Mutating an antibody Fv against a bacterial VapC family toxin

The target was a bacterial VapC family toxin from a type II toxin-antitoxin system.

Target sequence: MKYLVDTNVCIFLMKNTYPAMTRRFLSMDPSDFYISSVTLYELEYGAEKSKWGERNRNNLMLFLSPFSIIPFDSNDAYYAGKIRNYLEEKGTLIGPYDIQIAAQGLARNMVVLTHNVDEFKRVPDLKTEDWVA

Starting Fv, numbered sequentially along each chain: VH: EVQLQESGPSLVKPSQTLSLTCSVTGDSISIGEISWIRKFPGNKLEYMGYITLFGDIDYHPSLKSRISITRDTSKNQYYLQLNSVTTEDTATYYCASGALRVWGAGTTVTVSS VL: DIVLTQSPATLSVTPGDSVSLSCRASQSVGDELHWYQQKSHESPRLLIKYVSTRLSGIPSRFSGSGSGTDFTLSINSVETEDFGMYFCQQSLSDPLTFGGGTKLEIK

Computed backbone of the complex, before any changes:
Amino acid sequence: MKYLVDTNVCIFLMKNTYPAMTRRFLSMDPSDFYISSVTLYELEYGAEKSKWGERNRNNLMLFLSPFSIIPFDSNDAYYAGKIRNYLEEKGTLIGPYDIQIAAQGLARNMVVLTHNVDEFKRVPDLKTEDWVA
Amino acid sequence: EVQLQESGPSLVKPSQTLSLTCSVTGDSISIGEISWIRKFPGNKLEYMGYITLFGDIDYHPSLKSRISITRDTSKNQYYLQLNSVTTEDTATYYCASGALRVWGAGTTVTVSS
Amino acid sequence: DIVLTQSPATLSVTPGDSVSLSCRASQSVGDELHWYQQKSHESPRLLIKYVSTRLSGIPSRFSGSGSGTDFTLSINSVETEDFGMYFCQQSLSDPLTFGGGTKLEIK
Repeated sequence: MKYLVDTNVCIFLMKNTYPAMTRRFLSMDPSDFYISSVTLYELEYGAEKSKWGERNRNNLMLFLSPFSIIPFDSNDAYYAGKIRNYLEEKGTLIGPYDIQIAAQGLARNMVVLTHNVDEFKRVPDLKTEDWVA
Repeated sequence: EVQLQESGPSLVKPSQTLSLTCSVTGDSISIGEISWIRKFPGNKLEYMGYITLFGDIDYHPSLKSRISITRDTSKNQYYLQLNSVTTEDTATYYCASGALRVWGAGTTVTVSS
Repeated sequence: DIVLTQSPATLSVTPGDSVSLSCRASQSVGDELHWYQQKSHESPRLLIKYVSTRLSGIPSRFSGSGSGTDFTLSINSVETEDFGMYFCQQSLSDPLTFGGGTKLEIK
């Protein structure tokens, strides 16, 4: 099973906000987890905006080390265009970064690991899981 | 593959501090917590607490007033201190990683005068 | 604290028998229930995580089932290497807790 970890879950894991989620993540093979380059951008922006101390920036680097980072490519863009148009026609548009992550989930047959299920469930055929108990 | 090994004294006198070290070796990165667990005579297991890769710590409430879990990332070592021990702290002490998937061999500590 | 009650405390069987070990939680733990084996003079070994997922290298004769508050570890055709202690453990709520154990011994 391949998991695409969304930005908020990355933050929850780094902060251990939900220990049961962290334990489930730690129980699995790191090679099953992927991070979008879109999520990497959001985490880098968060680090820069927060004026994170050297320790916090080092923690980000350490957290990212076992993940495969997947670039947002032309096939992902094709799916994103379809998703955006569908959601606009339904009046249920979601955030632009969430569209890009969802597109990668569909294009690459990955399960999006998220606590924001209400947003991602609007995307047809997208597999999602929420590990917050 | 991660490997864990506990070390420290096998005998501690009552009222003293028990100090144990967990040395972590092995292959590639495990994003994880190092947990401490003890097994009492009579085969009862007690989760004691953990420290995450990022330094977040949690302790079993019954031990919170006298336990300390720390680490030295440069040595890849994790430490347990238990203050004011009594004979009831006699147990085999384990460290574990990967949500208790990987365990050390354990070290038996007797608290006796 | 979530209390896990294991039964029976001791289970005496002949190799080849099939057995079931029970773990009951004082409140729902969802699917956050795990099974460990500990043989004499060894560390605990994780057998099954999240109710039913066997770890790599664990024989297929071990299986887990249940949900919520009632969980079962099944051993189909016990082998001599299986004798020892079995513990359940929940990871839903801190502090993590273990059951009191079931000793599987030769009859």

All structures, and every gain, loss or tie described here, were computed rather than measured.

The first candidate carried light-chain Asp31Gly + Tyr50His + Ser91Asp + Leu92Pro. Asp31 had formed a salt bridge with target Arg24, while Tyr50 lay against that arginine and hydrogen-bonded to its backbone. Ser91 made a backbone hydrogen bond with target Arg23, and Leu92 grazed Ala20 and Ala133. The candidate ranked far worse than the starting design, which remained the current lead. It could not be placed reliably on the toxin, perhaps because several contacts with the arginines were disturbed at once.

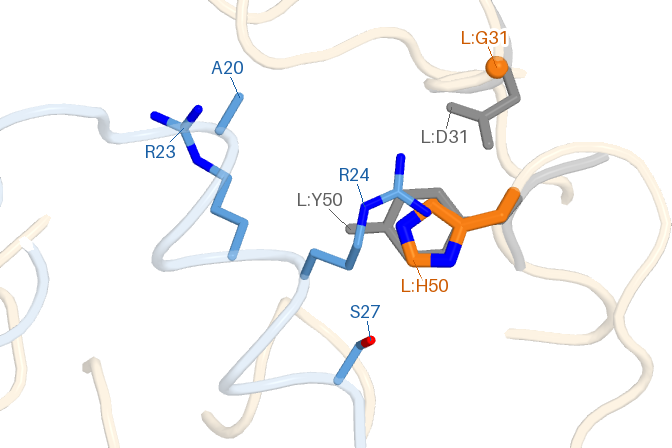
Light-chain Tyr50His and Asp31Gly are overlaid on the earlier pose near target Arg23 and Arg24, with old side chains gray, new ones orange and target residues blue. Here and below, any dashes link polar atoms that lie close in one sampled model; the description keeps to bonds found in a majority of the models.

Heavy-chain Tyr50Leu + Ala99Gly changed a CDR-H2 hydrogen-bond partner of target Asn16 and a CDR-H3 residue resting on target Arg23. Computed binding went down sharply, and no dependable pose emerged. Leucine lacks a hydroxyl and glycine lacks a methyl group, so either contact may have been forfeited.

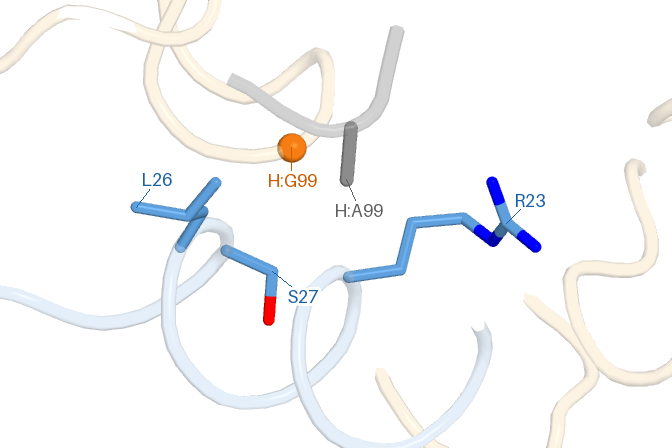
Heavy-chain Ala99Gly is shown with target Arg23, Leu26 and Ser27.

In heavy-chain Gly98Gln + Arg101Lys, both original residues had only brushed target Leu26 and Ser27. The ranking was essentially unchanged, and the current lead was kept. Gln98 still skimmed Leu26 and Lys101 had no lasting contact, suggesting that little had been at stake.

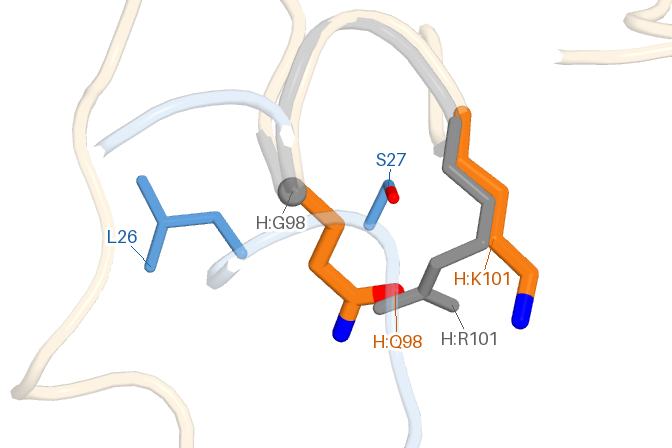
Heavy-chain Gly98Gln and Arg101Lys appear beside target Leu26 and Ser27.

Heavy-chain Asp56Tyr + Ala99Asp replaced an aspartate at the fringe of target Met14, Lys15 and Asn16, along with the alanine against Arg23. This pair was predicted to weaken binding greatly, and its position on the target was uncertain. An aspartate near an arginine might seem attractive, but the charge may not have suited a close packing site; the bulky Tyr56 could equally have been responsible.

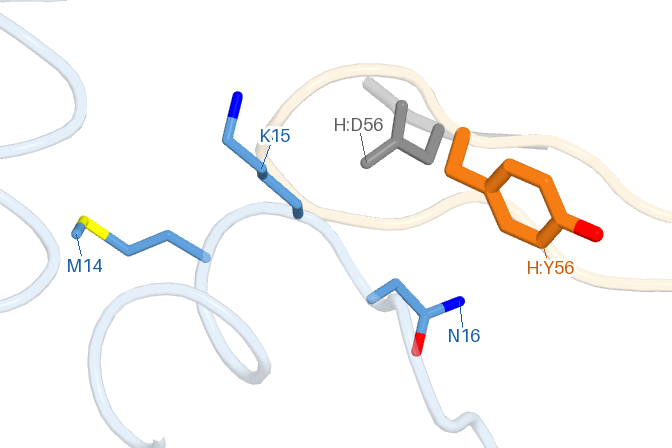
Heavy-chain Asp56Tyr is superimposed on the earlier pose near target Met14, Lys15 and Asn16.

The next candidate joined heavy-chain Arg101Leu + light-chain Tyr50His. The arginine had lightly touched target Leu26 and Ser27, whereas the tyrosine had held Arg24 by packing and hydrogen bonding. It ranked far worse and gave no trustworthy complex. Histidine's shorter reach was a plausible cause, although Leu101 could not be cleared.

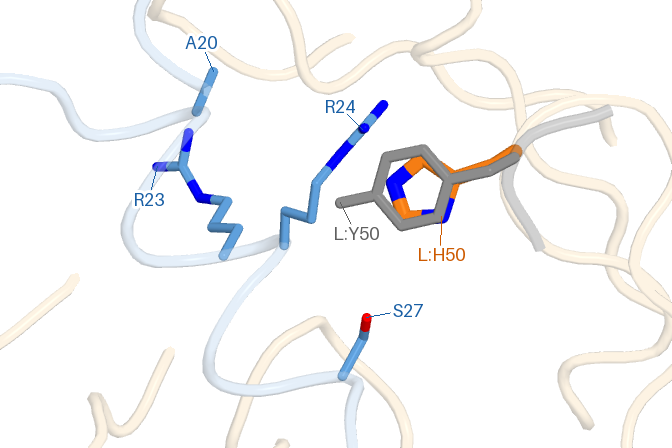
Light-chain Tyr50His is drawn with target Ala20, Arg23, Arg24 and Ser27.

Heavy-chain Glu33Trp + light-chain Ser91Met enlarged a residue lying on target Leu26 and one whose backbone bonded to Arg23. Computed binding went down. Trp33 spread across target Asn16, Thr22 and Leu26, while Met91 leaned on Arg23 without the hydrogen bond. Heavy-chain Ala99 shifted from Arg23 to Leu26. The extra bulk apparently rearranged the interface without repaying the lost bond.

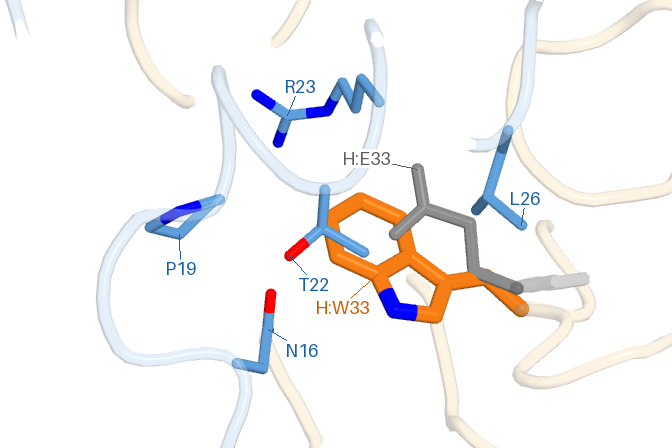
Heavy-chain Glu33Trp is shown among target Asn16, Thr22, Arg23 and Leu26.

Heavy-chain Ile29His + Thr52Gly + Arg101Gln were then combined with light-chain Asp31Thr. Ile29 had grazed target Ser65, Thr52 had rested on Asn16, Arg101 had skirted Leu26 and Ser27, and Asp31 had paired with Arg24. The ranking fell steeply, with no settled pose. Removing the Asp31 charge and the Thr52 side chain seemed the likeliest costs.

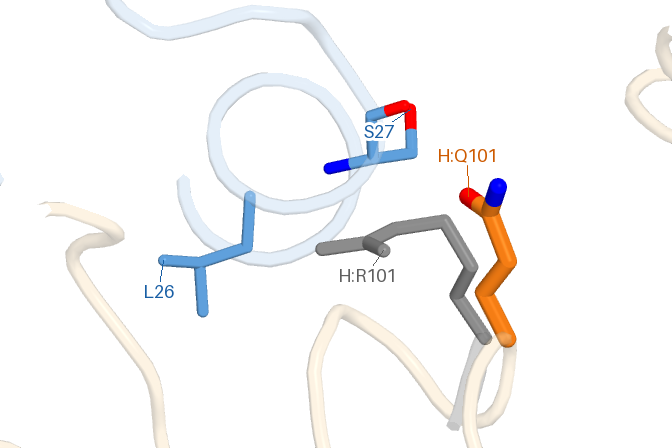
Heavy-chain Arg101Gln appears near target Leu26 and Ser27.

Another candidate combined heavy-chain Ile31Leu + Phe54Tyr + Asp56Glu with light-chain Asp94Tyr. Ile31 had lain on target Phe63 and Pro66, and Phe54 on Met14, Asn59 and Phe63. Asp56 had bordered Met14 through Asn16, and Asp94 had formed a salt bridge with Arg23. Predicted binding was much weaker, and the complex could not be modelled with confidence. Tyr94 gave up a complementary charge, and Tyr54 may have pushed a hydroxyl into a largely nonpolar patch.

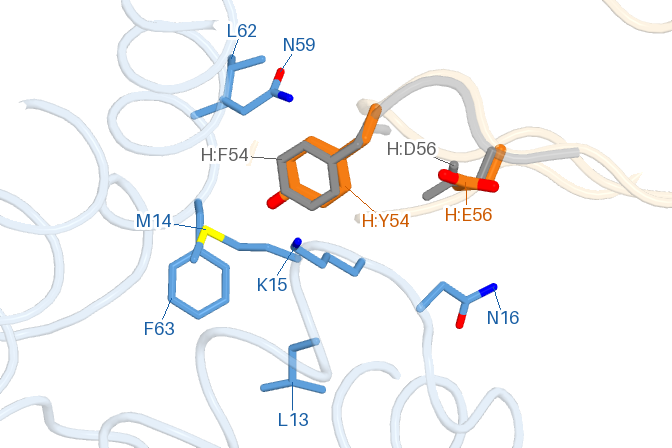
Heavy-chain Phe54Tyr and Asp56Glu are drawn with target Met14, Lys15, Asn16, Asn59 and Phe63.

Heavy-chain Ile31Leu + Glu33Gln altered the CDR-H1 residues that met target Phe63 and Pro66, and Leu26, respectively. This candidate ranked better and became the current lead. Leu31 now only brushed Leu26, while Gln33 preserved the packing there. The contacts alone did not explain the gain, but removing a charge beside a hydrophobic leucine without adding bulk may have helped.

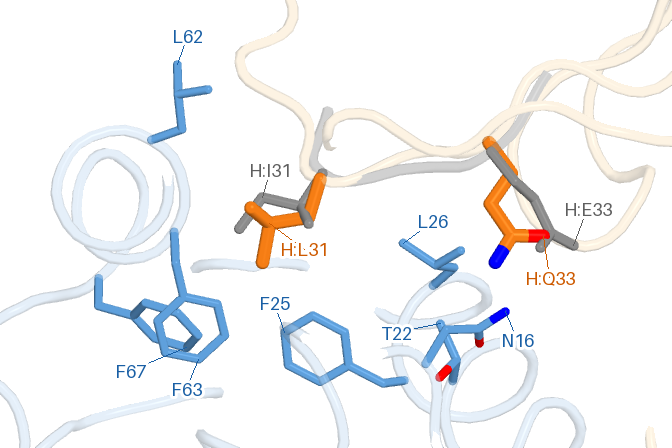
Heavy-chain Ile31Leu and Glu33Gln are shown near target Leu26, Leu62 and Phe63.

On this background, heavy-chain Arg101Ile + light-chain Tyr50Val replaced the marginal neighbor of target Leu26 and Ser27 and the ring against Arg24. Computed binding dropped a long way. Ile101 settled onto Ser27, but Val50 made no persistent contact, and light-chain Glu32 lost its salt bridge with Arg24. The tyrosine may therefore have helped position that arginine for its acidic partner.

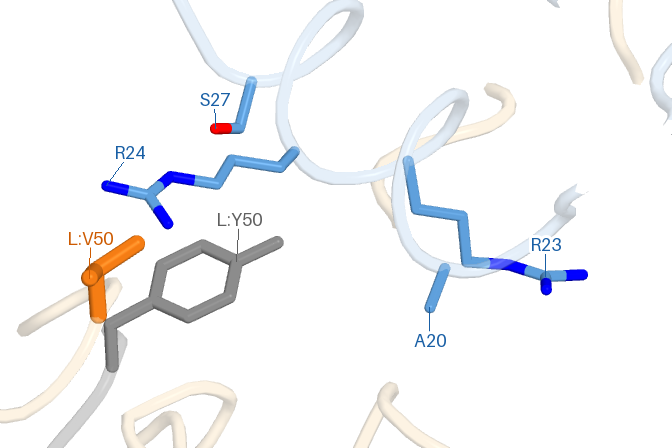
Light-chain Tyr50Val is shown with target Ala20, Arg23, Arg24 and Ser27.

Heavy-chain Leu31Phe + Tyr50Gly + Phe54Tyr came together with light-chain Tyr50Arg. Leu31 had skimmed target Leu26, heavy-chain Tyr50 had bonded to Asn16, and Phe54 had nestled against Met14, Asn59, Leu62 and Phe63. Light-chain Tyr50 had supported Arg24. The candidate ranked far worse, its docking unresolved. Among several possible causes, glycine removed a hydrogen-bonding side chain and the new arginine brought positive charge toward target Arg24.

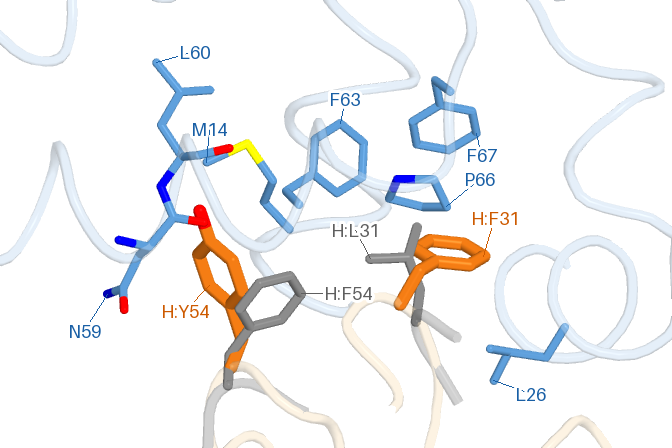
Heavy-chain Phe54Tyr and Leu31Phe appear with target Met14, Leu26, Asn59, Phe63 and Pro66.

Light-chain Tyr50Glu + Asp94Gln changed the ring on target Arg24 and the salt-bridge partner of Arg23. The mutations were predicted to weaken binding severely, leaving no credible pose. Glutamate offered a complementary charge, but probably could not replace aromatic packing, and neutral glutamine could not sustain a salt bridge.

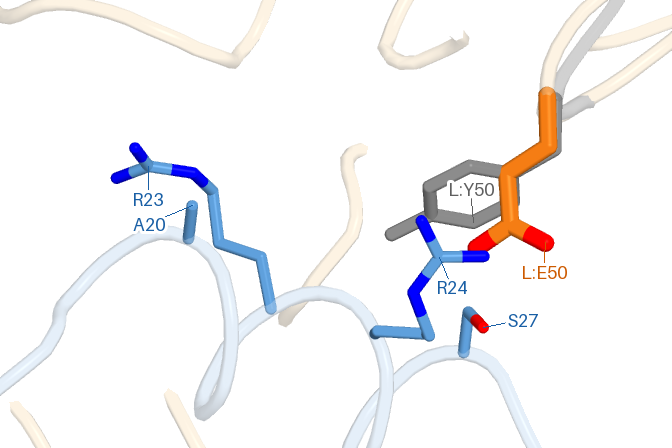
Light-chain Tyr50Glu is laid over the earlier pose beside target Arg23 and Arg24.

Heavy-chain Gly32Arg + Gly98Asn were tested with light-chain Glu32Asp + Ser93Gln. Both glycines had made only glancing contact with target Leu26, Glu32 had paired with Arg24, and Ser93 had no regular partner. Computed binding went up, and the candidate became the current lead, retaining Leu31 and Gln33. Arg32 lay along target Leu26 and Pro66 and hydrogen-bonded to Ser65 and the Leu62 backbone. Asn98 packed against Leu26, Asp32 kept the salt bridge and Gln93 grazed Arg23, although heavy-chain Ala99 left Arg23. Arginine's long stalk and polar tip plausibly suited this mixed surface, but its contribution was not isolated.

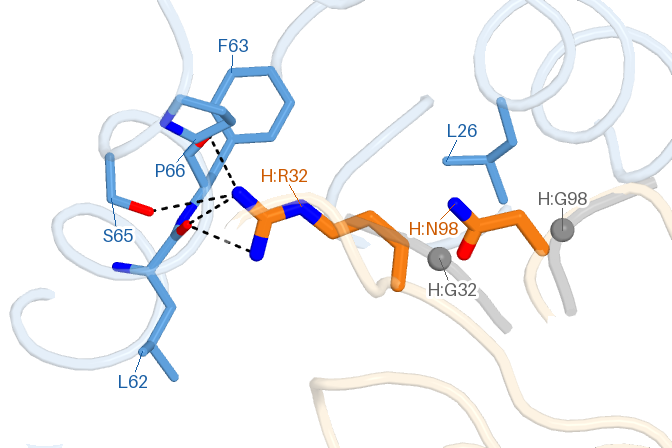
Heavy-chain Gly32Arg and Gly98Asn are drawn with target Leu26, Leu62, Ser65 and Pro66.

Light-chain Lys49Arg + Ser91Tyr changed a framework residue bonded to the backbone of target Ser27 and the CDR-L3 residue bonded to Arg23. The candidate ranked far below the current lead. Both bonds survived; Arg49 added a bond to Ser27 and packing on Ser27 and Met28, and Tyr91 leaned on Arg23. Heavy-chain Ile29 and Ala99 also gained packing, on target Ser65 and Leu26. Light-chain Asp32, however, lost its salt bridge with Arg24, which may have outweighed all these additions.

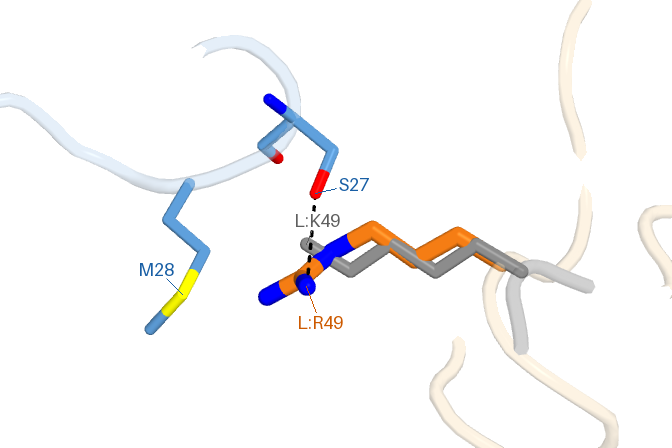
Light-chain Lys49Arg is shown beside target Ser27 and Met28.

Heavy-chain Arg32Thr + Phe54Pro were paired with light-chain Asp32Leu + Leu96Phe. Arg32 had spanned target Leu26, Leu62, Ser65 and Pro66, and Phe54 had covered Met14, Asn59 and Phe63. Asp32 had engaged Arg24, and Leu96 had rested on Arg23. Predicted binding weakened greatly, and no reliable arrangement was found. The replacements probably sacrificed reach, aromatic packing and charge pairing together.

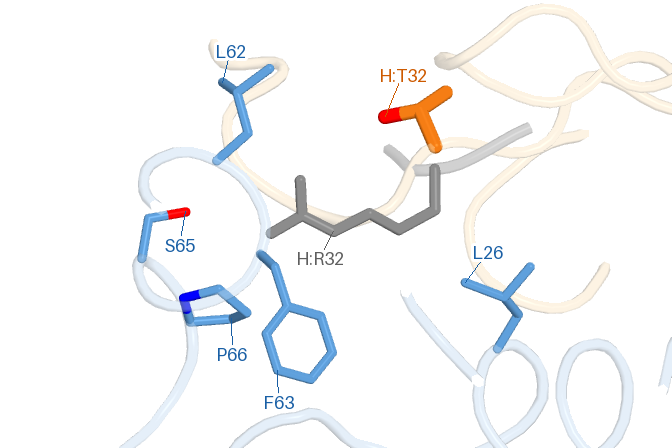
Heavy-chain Arg32Thr appears with target Leu26, Leu62, Ser65 and Pro66.

Heavy-chain Tyr50Asp + light-chain Leu92Asp replaced the hydrogen-bond partner of target Asn16 and a leucine at the edge of Ala20 and Arg23. This candidate ranked far worse. Asp50 had no stable contact and Asp92 merely brushed Ala20, though heavy-chain Arg101 gained packing on target Ser27. Aspartate was probably too short to stand in for the tyrosine.

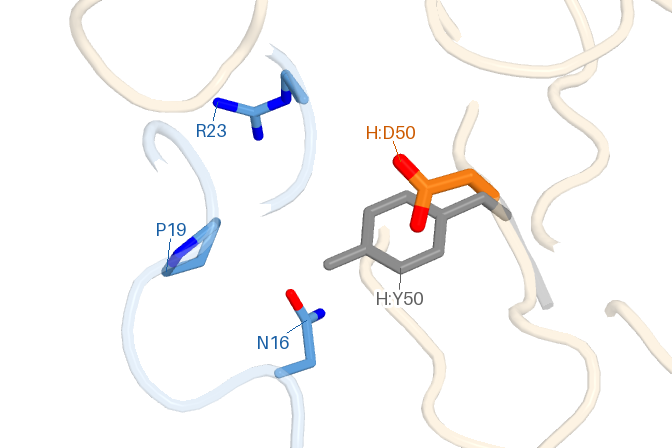
Heavy-chain Tyr50Asp is drawn with target Asn16, Pro19 and Arg23.

The best design thus carried heavy-chain Ile31Leu + Gly32Arg + Glu33Gln + Gly98Asn and light-chain Glu32Asp + Ser93Gln. It ranked far better than the start, with a confidently predicted interface.

Final design: VH: EVQLQESGPSLVKPSQTLSLTCSVTGDSISLRQISWIRKFPGNKLEYMGYITLFGDIDYHPSLKSRISITRDTSKNQYYLQLNSVTTEDTATYYCASNALRVWGAGTTVTVSS VL: DIVLTQSPATLSVTPGDSVSLSCRASQSVGDDLHWYQQKSHESPRLLIKYVSTRLSGIPSRFSGSGSGTDFTLSINSVETEDFGMYFCQQSLQDPLTFGGGTKLEIK

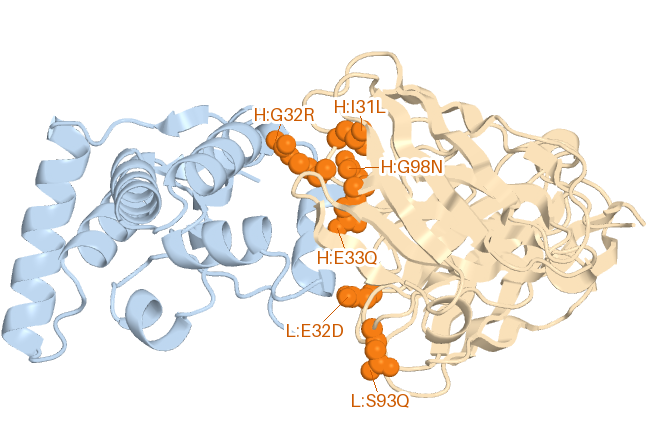
The final complex shows the target in pale blue and the Fv in pale orange, with mutated side chains as orange spheres.

The predictions favored a light chain that met the target's arginines with both charge and packing: acidic residues at positions 31 and 32 and Tyr50 for Arg24, and Asp94, Leu96 and a small Ser91 for Arg23. Light-chain Lys49 secured the backbone of target Ser27. In the heavy chain, they favored Tyr50 reaching target Asn16, hydrophobic Leu53 and Phe54 against Met14, Leu62 and Phe63, and a small Ala99 beside Ser27. Neutral amides at heavy-chain 33 and 98 suited target Leu26, while Arg32 extended the interface to Ser65 and Pro66.

Because mutations always came in groups, these individual preferences remained inferences. The predictions argued against replacing either Tyr50 or heavy-chain Phe54, enlarging light-chain Ser91, or trading a salt bridge to the target's arginines for extra packing.